# Side-chain replacements in a nanobody against Complexin-2

The target was Complexin-2 from Bacillota, possibly a single domain of it, and the binder was a 118-residue nanobody.

Target sequence: MFYTMEEAAVLGGFLELYLDRDSVDPAVRERHRKFRQGLMRGALERADYEWAAATLGFLRPQWWPEHEDHRALENALLKTRTLASKKE

Starting design: QVQLVESGGGLVQAGGSLRLSCVVSGSISSTYIMGWYRQAPGKQRELVAAILSSGFTLYVDSVKGRFTISKDNAKKTVYLQMNSLKPEDTADYFCNLRTLTRPPRNVWGQGTQVTVSS

Modelled complex:
């Protein structure tokens, strides 16, 4: 896994905060649960990183300026975008 | 207002087991990450296991299959079950709670020492 434990925990937590709600489209909730399961097992694929990059970009304005975990989230987003587009 | 009280550390032979507990006092009603960190002499503190409010868990590879993080919401307690302990698991173990909403919180326990003898 390319995320540090801190990045993985914070990434998973922020996705849960915004997407693990009854008001969210069930398909989106299920997709994020699949991503978290892949994160836990160290078994993420390119499509997972593509989904995560788009999703984090969409969610970023809602939390960014106010969270002390800003560095971990920024590092995770950067790694996610790199893995979604190319690799290594 | 929120405090973490750890217990369960001690001296154990290699191959043995310990169960650490972290009792949360105060209110935790938001989305959170709870985790166990450890710090060995001369090393940086590292997150070894985390549990999200949903119950999803994460482990560093070196403890996967040996350590289990769990929670009991009724008792406001997070556990670390440590099996098949090795001398390299010797460290101070710290419970941590982060809340991910406004205002953000980052709370640490005082630590509990785990010493694994060979």
């Amino acid at each position: 896994m390319f995320y540090t434990m801190e990045e993985a925990a914070v990434l998973g937590g922020f996705l849960e905060l915004y997407l693990d709600r009854d008001s969210v489209d069930p398909a989106v909730r299920e997709r994020h649960r699949k991503f978290r399961q892949g994160l836990m097992r160290g078994a993420l694929e390119r499509a997972d990183y593509e989904w995560a990059a788009a999703t984090l970009g969409f969610l970023r304005p809602q939390w960014w300026p106010e969270h002390e975990d800003h560095r971990a989230l920024e590092n995770a987003l950067l790694k996610t975008r790199t893995l979604a587009s190319k690799k290594e | 207002q929120v405090q973490l009280v750890e217990s369960g550390g001690g001296l154990v032979q290699a191959g043995g087991s310990l169960r650490l507990s972290c009792v949360v006092s105060g209110s935790i009603s938001s989305t959170y990450i709870m985790g166990w960190y450890r710090q060995a002499p001369g090393k940086q503190r590292e997150l070894v296991a985390a549990i999200l409010s949903s119950g999803f868990t994460l482990y560093v590879d070196s403890v996967k299959g040996r350590f289990t993080i769990s929670k009991d919401n009724a008792k406001k307690t997070v556990y670390l079950q440590m099996n098949s302990l090795k001398p390299e698991d010797t460290a101070d173990y710290f419970c941590n709670l982060r809340t991910l909403t406004r205002p953000p919180r980052n709370v640490w326990g005082q630590g509990t020492q785990v010493t694994v003898s060979s």

All structures and binding changes came from a computational model, and none was measured. Residues are numbered sequentially along each chain, not by an antibody scheme.

The starting design sat against a mostly helical surface. In CDR1, Thr31 met target Leu17, and Ile33 covered target Ala9 and Val10. In CDR2, Leu52 lay over target Gly12 and Gly13, and Ser53 and Ser54 hydrogen-bonded to target Glu16, with Ser54 also bonding to target Arg36. Binder Phe56 rested against target Arg36 and Met40, and Leu58 against target Met5, Ala8 and Ala9.

In CDR3, Arg98 formed salt bridges with target Glu6 and Asp69, while Leu100 touched target Gly13. Framework Tyr37 hydrogen-bonded to target Glu6, and Leu47 met target Met5. This design was the first running best, and each variant was built on the running best of the time.

## 1. Positions 54 and 100

With asparagine in place of Ser54 and tyrosine in place of Leu100, the predicted consequence for complex formation was a large loss. The variant could not be placed reliably. Asparagine may have disturbed the hydrogen bonds to target Glu16 and Arg36, or the tyrosine ring may have crowded the helix at target Gly13.

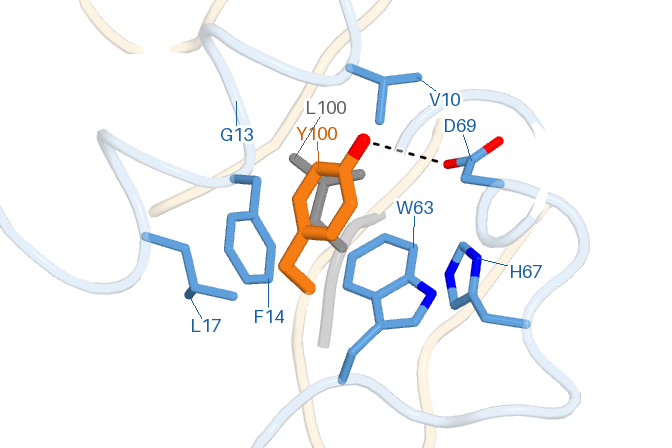
Tyrosine (orange) in place of Leu100 (gray), with target residues including Gly13, Phe14 and Leu17 in blue. The close-ups each come from a single predicted structure, whose polar contacts are dashed; some don't hold up in repeat predictions, and the text doesn't count them.

## 2. Positions 52 and 53

Given isoleucine in place of Leu52 and proline in place of Ser53, the variant was expected to fall far short of the running best in binding. No dependable complex emerged. Proline removes the hydroxyl available to target Glu16 and constrains the backbone, while isoleucine branches earlier than leucine and might have fitted the target's glycines poorly.

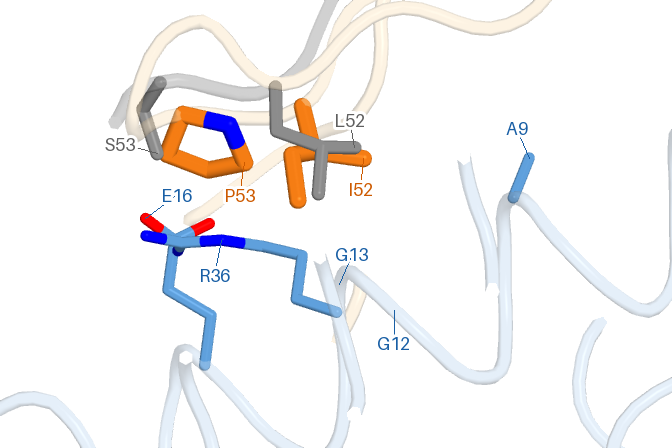
Isoleucine in place of Leu52 and proline in place of Ser53, near target Gly12, Gly13 and Glu16.

## 3. Positions 100 and 101

For serine in place of Leu100 and aspartate in place of Thr101, the prediction was a major setback. The binding geometry was uncertain. Leu100 had covered target Gly13 and Thr101 had grazed target Leu17, so a plausible cost was bringing polar and charged groups to a nonpolar patch.

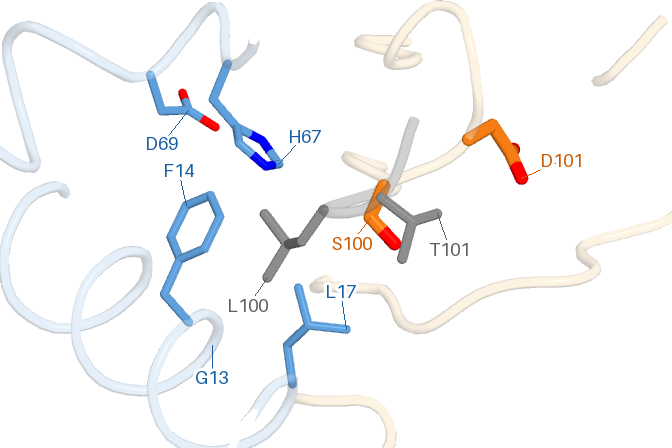
Serine in place of Leu100 and aspartate in place of Thr101, laid onto the earlier pose beside target Gly13, Phe14 and Leu17.

## 4. Positions 57 and 100

Arginine in place of Thr57 and methionine in place of Leu100 yielded a binder predicted to grip the target more firmly than the running best. Met100 kept the contact with target Gly13 and added target Phe14, whereas position 57 only brushed target Met40 before and after. Binder Ile33 also reached target Gly13, although Ser53 lost its hydrogen bond to target Glu16.

Methionine's flexible chain and affinity for aromatic rings offered a likely explanation, but the two replacements were not tested apart. Both were carried forward.

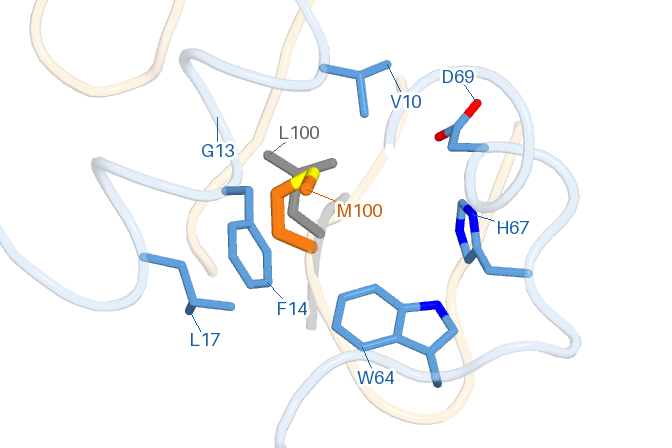
Methionine in place of Leu100, with target Val10, Gly13, Phe14 and Leu17.

## 5. Positions 52 and 106

If given glycine in place of Leu52 and serine in place of Asn106, the binder was predicted to bind far worse. Leu52 had by now been resting against target Gly12 and Glu16, and glycine scarcely reached the latter. Position 106 made no lasting contact in either form. The missing leucine seemed the likelier cause, even though binder Phe56 now met target Gly12.

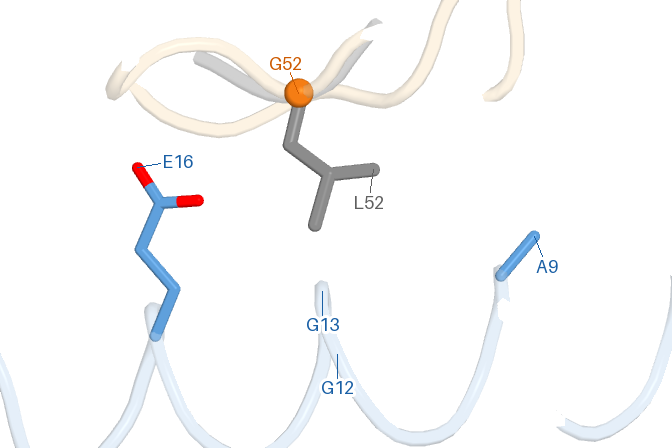
Glycine in place of Leu52, opposite target Gly12, Gly13 and Glu16.

## 6. Positions 52 and 53

The binder bearing phenylalanine in place of Leu52 and methionine in place of Ser53 was modelled to stick about as well as the running best. Phe52 spread across target Ala9, Gly12, Gly13 and Glu16, while position 53 stayed marginal. However, binder Ile33 lost target Ala9 and Val10, and Leu58 lost target Ala9. The ring appeared to gain contacts at its neighbours' expense, and the pair was not kept.

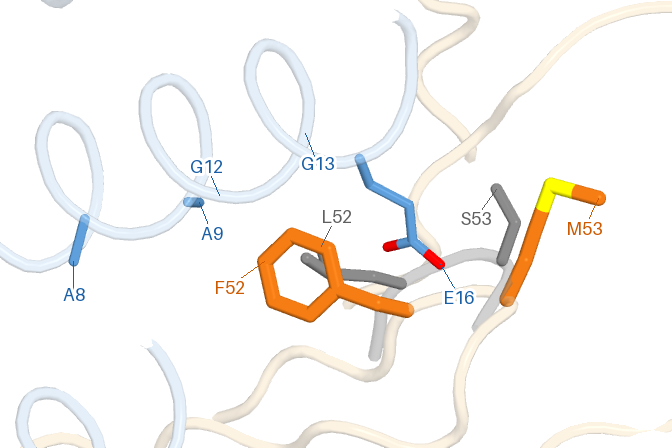
Phenylalanine in place of Leu52 and methionine in place of Ser53, with target Ala9, Gly12, Gly13 and Glu16.

## 7. Positions 56 and 106

Tryptophan in place of Phe56 and lysine in place of Asn106 brought a large computed loss in complex formation. Trp56 retained target Arg36 and Met40 but gave up target Leu39, while Lys106 gained a contact with target Glu68. The larger, rigid ring may have fitted poorly, though these modest contact changes did not explain so large a drop.

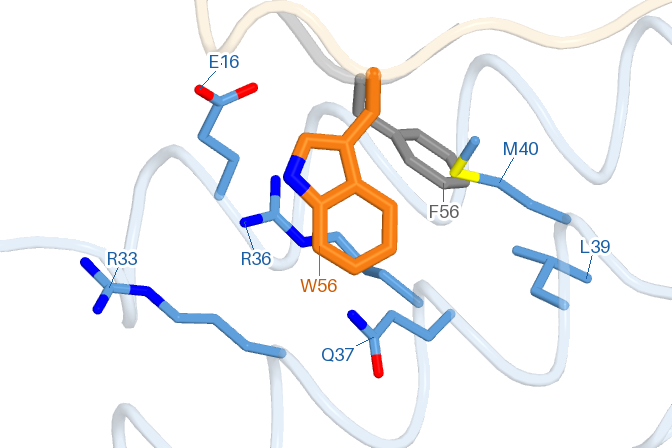
Tryptophan in place of Phe56, beside target Arg36, Leu39 and Met40.

## 8. Positions 98 and 105

Given tyrosine in place of Arg98 and threonine in place of Arg105, binding was expected to fall well below that of the running best. The model found no trustworthy arrangement. Arg105 had made no steady contact, so suspicion fell on losing Arg98's salt bridges to target Glu6 and Asp69, which neutral tyrosine cannot form.

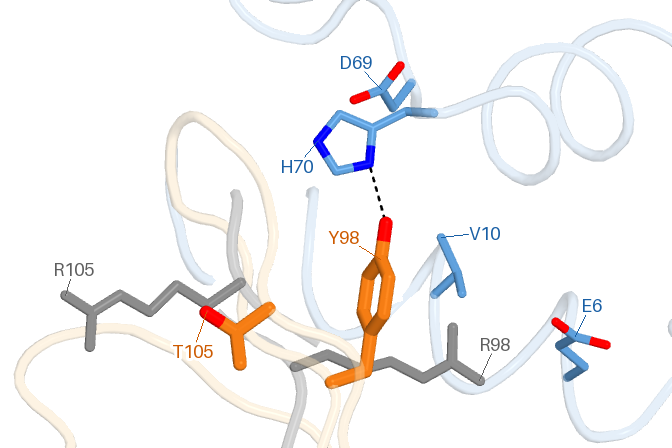
Tyrosine in place of Arg98 and threonine in place of Arg105, with target Glu6 and Asp69.

## 9. Positions 55 and 56

For aspartate in place of Gly55 and methionine in place of Phe56, the prediction was an improvement. Met56 touched target Arg36, Leu39 and Met40, just as phenylalanine had, and position 55 remained without a steady partner, so the contacts left the gain unexplained. Methionine may have conformed better to the surface, or aspartate may have influenced the loop. This variant became the running best.

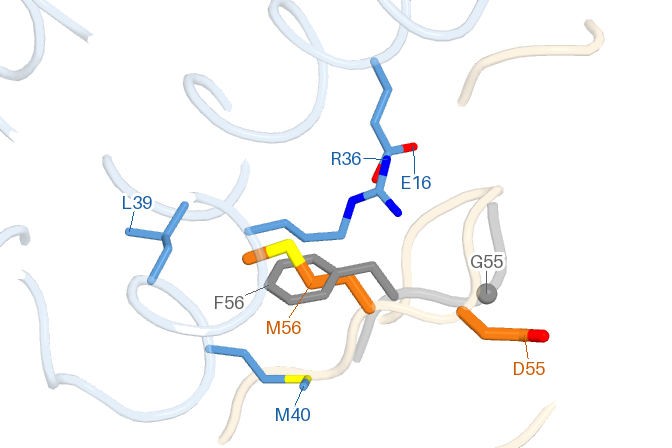
Methionine in place of Phe56 and aspartate in place of Gly55, near target Arg36, Leu39 and Met40.

## 10. Positions 52 and 100

Alanine in place of Leu52 and asparagine in place of Met100 yielded a much weaker predicted grip. No reliable pose was obtained. Leu52 had covered target Gly12 and Glu16, and Met100 target Gly13, Phe14 and Leu17. Shrinking one and making the other polar probably stripped hydrophobic cover from this helix.

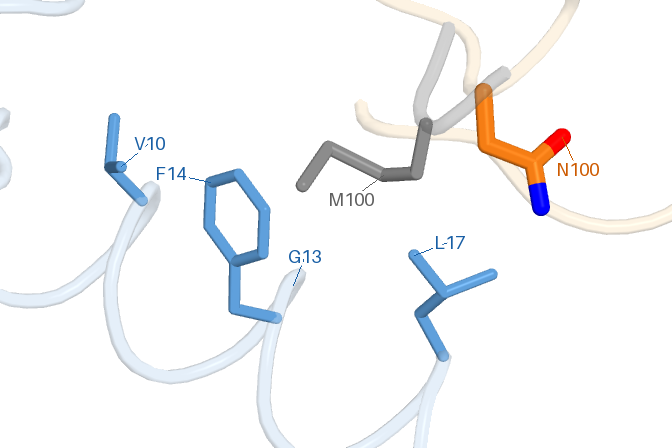
Asparagine in place of Met100, laid onto the earlier pose near target Gly13, Phe14 and Leu17.

## 11. Positions 31 and 104

If given valine in place of Thr31 and isoleucine in place of Pro104, the binder was expected to bind much as before. Val31 kept target Leu17 but lost target Glu16, to which binder Ser53 regained a hydrogen bond. Pro104 had leaned on target Trp64 and His67, whereas isoleucine only skimmed the histidine. These contacts seemed exchangeable, and the running best stood.

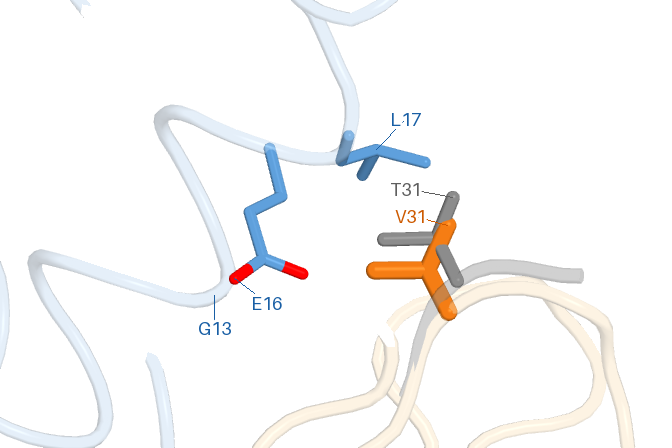
Valine in place of Thr31, with target Gly13, Glu16 and Leu17.

## 12. Positions 53 and 58

The binder bearing proline in place of Ser53 and tryptophan in place of Leu58 was predicted to stick far worse than the running best. Its position on the target was unresolved. Tryptophan may have been too bulky for leucine's site against target Met5, Ala8 and Ala9. Proline, also present in variant 2, could equally have distorted CDR2.

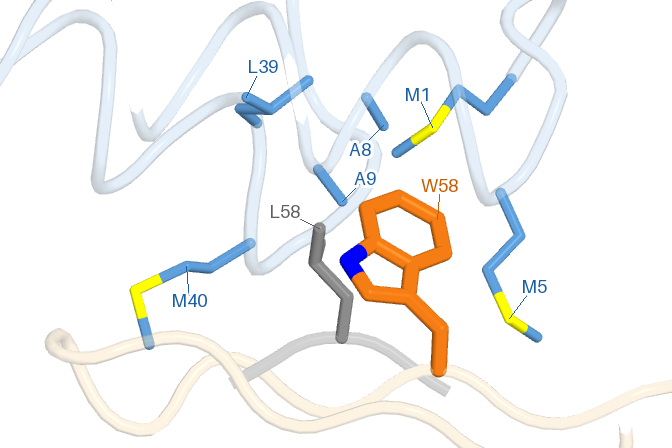
Tryptophan in place of Leu58, beside target Met5, Ala8 and Ala9.

## 13. Positions 58 and 98

With valine in place of Leu58 and methionine in place of Arg98, the computed effect on complex formation was a heavy loss. The complex was too uncertain to interpret. Methionine could not preserve the salt bridge to target Asp69, and the shorter valine may have failed to span target Met5, Ala8 and Ala9.

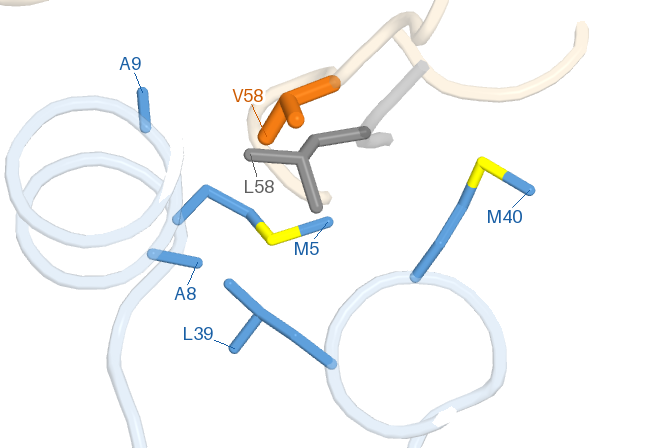
Valine in place of Leu58, facing target Met5, Ala8 and Ala9.

## 14. Positions 53 and 104

Given glycine in place of both Ser53 and Pro104, the variant was expected to roughly equal the running best in binding. Position 53 still only grazed target Glu16, and Gly104 let go of target Trp64 and His67. As in variant 11, the proline's contacts appeared dispensable. Neither replacement was kept.

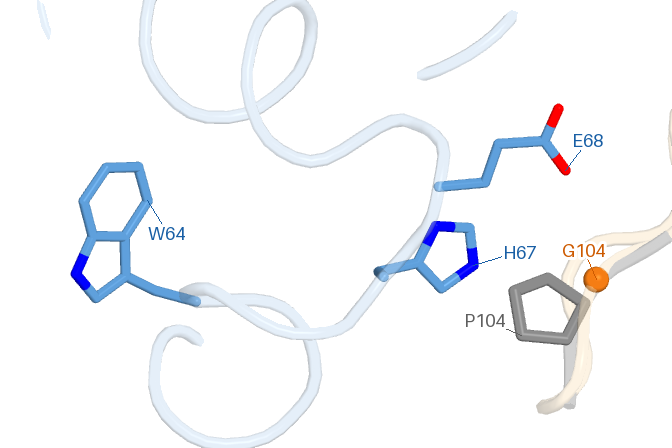
Glycine in place of Pro104, with target Trp64, His67 and Glu68.

## 15. Positions 33 and 54

Valine in place of Ile33 and arginine in place of Ser54 amounted to a predicted setback. Val33 held target Ala9 but lost target Val10 and Gly13. Arg54 kept the backbone hydrogen bond to target Glu16, lost the side-chain one, and formed a salt bridge with target Asp20. That new charge pair apparently did not repay the losses.

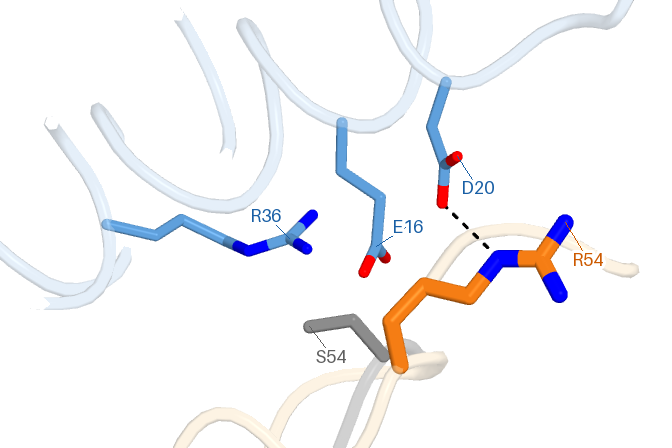
Arginine in place of Ser54, near target Glu16, Asp20 and Arg36.

## 16. Positions 33 and 104

Phenylalanine in place of Ile33 and alanine in place of Pro104 yielded a binder modelled to grip far less firmly. Phe33 retained only target Val10, and Ala104 only target His67. Binder Thr31 lost its contacts, while Tyr32 engaged target Val10, Gly13 and Asp69. Because position 104 had tolerated other replacements, the likelier cause was the ring rearranging CDR1.

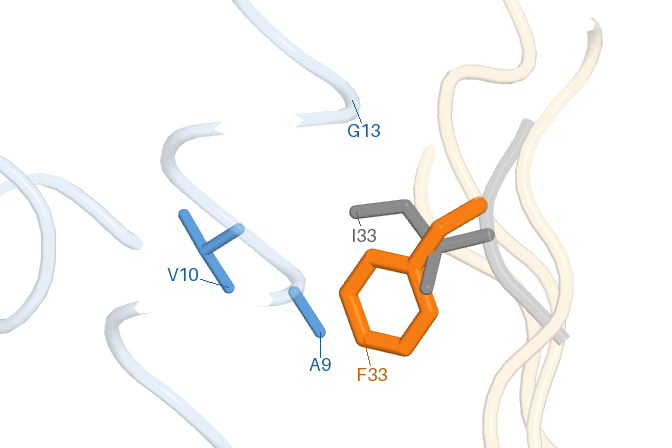
Phenylalanine in place of Ile33, opposite target Ala9, Val10 and Gly13.

## 17. Positions 33 and 100

If given tyrosine in place of Ile33 and isoleucine in place of Met100, the binder was predicted to bind much worse. The pose shifted, and both positions lost target Gly13, although Ile100 reached target Trp63. Binder Tyr32 again gained contacts as Thr31 lost them, and Arg98 no longer lay snugly against target Asp69. Extra bulk at 33 or branching at 100 may have unseated the binder.

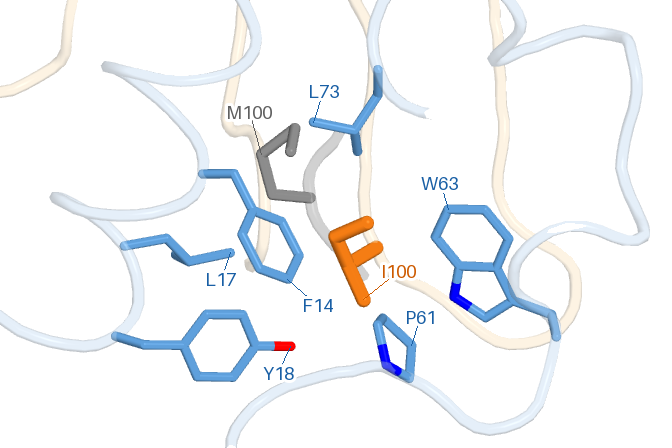
Isoleucine in place of Met100, with the old binder laid onto the new pose near target Phe14, Leu17 and Trp63.

## 18. Positions 98 and 106

The binder bearing tyrosine in place of both Arg98 and Asn106 was expected to stick far worse than the running best. No convincing placement emerged. Arg98 had paired with target Asp69, and Asn106 had by then hydrogen-bonded to target Glu68. Two neutral rings probably suited this acidic patch poorly.

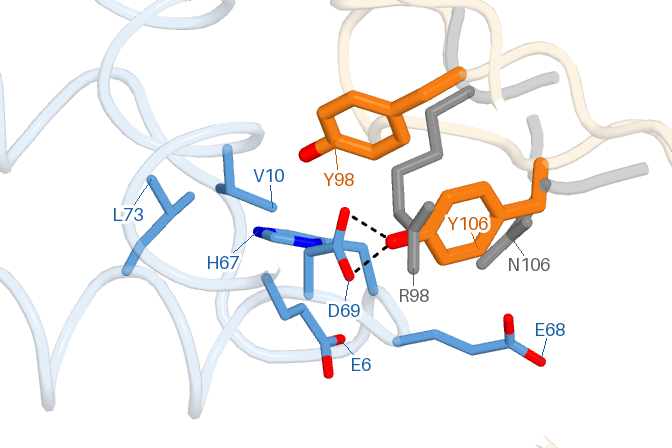
Tyrosine in place of both Arg98 and Asn106, with target Glu6, Glu68 and Asp69.

## The final design

The overall best was variant 9, which carried Asp55, Met56, Arg57 and Met100. It was predicted to bind far better than the starting design, with moderate confidence in its modelled interface.

Final sequence: QVQLVESGGGLVQAGGSLRLSCVVSGSISSTYIMGWYRQAPGKQRELVAAILSSDMRLYVDSVKGRFTISKDNAKKTVYLQMNSLKPEDTADYFCNLRTMTRPPRNVWGQGTQVTVSS

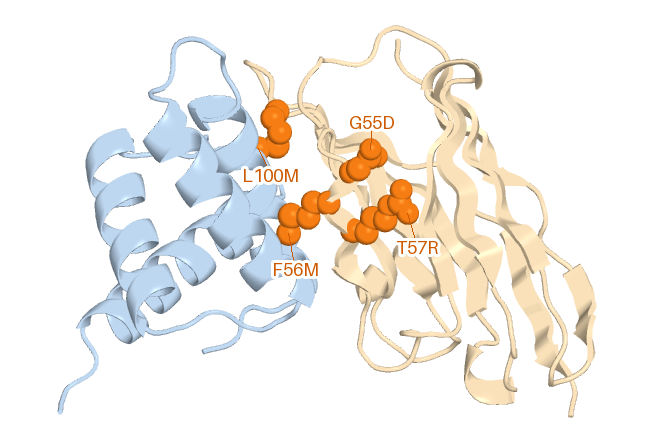
The whole final complex, with the target pale blue, the binder pale orange and the side chains that differ from the start as orange spheres.

## What this target wants from a binder

Replacements always came in pairs, so preferences at single positions remain inferences. The predictions favored medium-sized hydrophobic side chains along the target helix from Met5 to Leu17, where alanines and glycines allow a close approach. Binder Ile33, Leu52, Leu58 and Met100 filled that role, with phenylalanine tolerated at 52. Against target Arg36, Leu39 and Met40, they favored a flexible Met56, introduced together with Asp55.

The favored polar contacts were a small hydrogen-bonding Ser54 at target Glu16, Tyr37 at target Glu6, and a positive Arg98 at target Asp69. Binder positions 31 and 104 were more forgiving, as was 53 apart from proline.

The predictions disfavored variants that removed Arg98, shrank Leu52, resized Ile33 or Leu58, enlarged Ser54, or put proline at 53, tryptophan at 56, or a polar, aromatic or beta-branched residue at 100. Every variant replacing Asn106 also lost ground, though each carried another plausible cause. Overall, the predictions favored keeping the close fit to the helix over trading it for new contacts.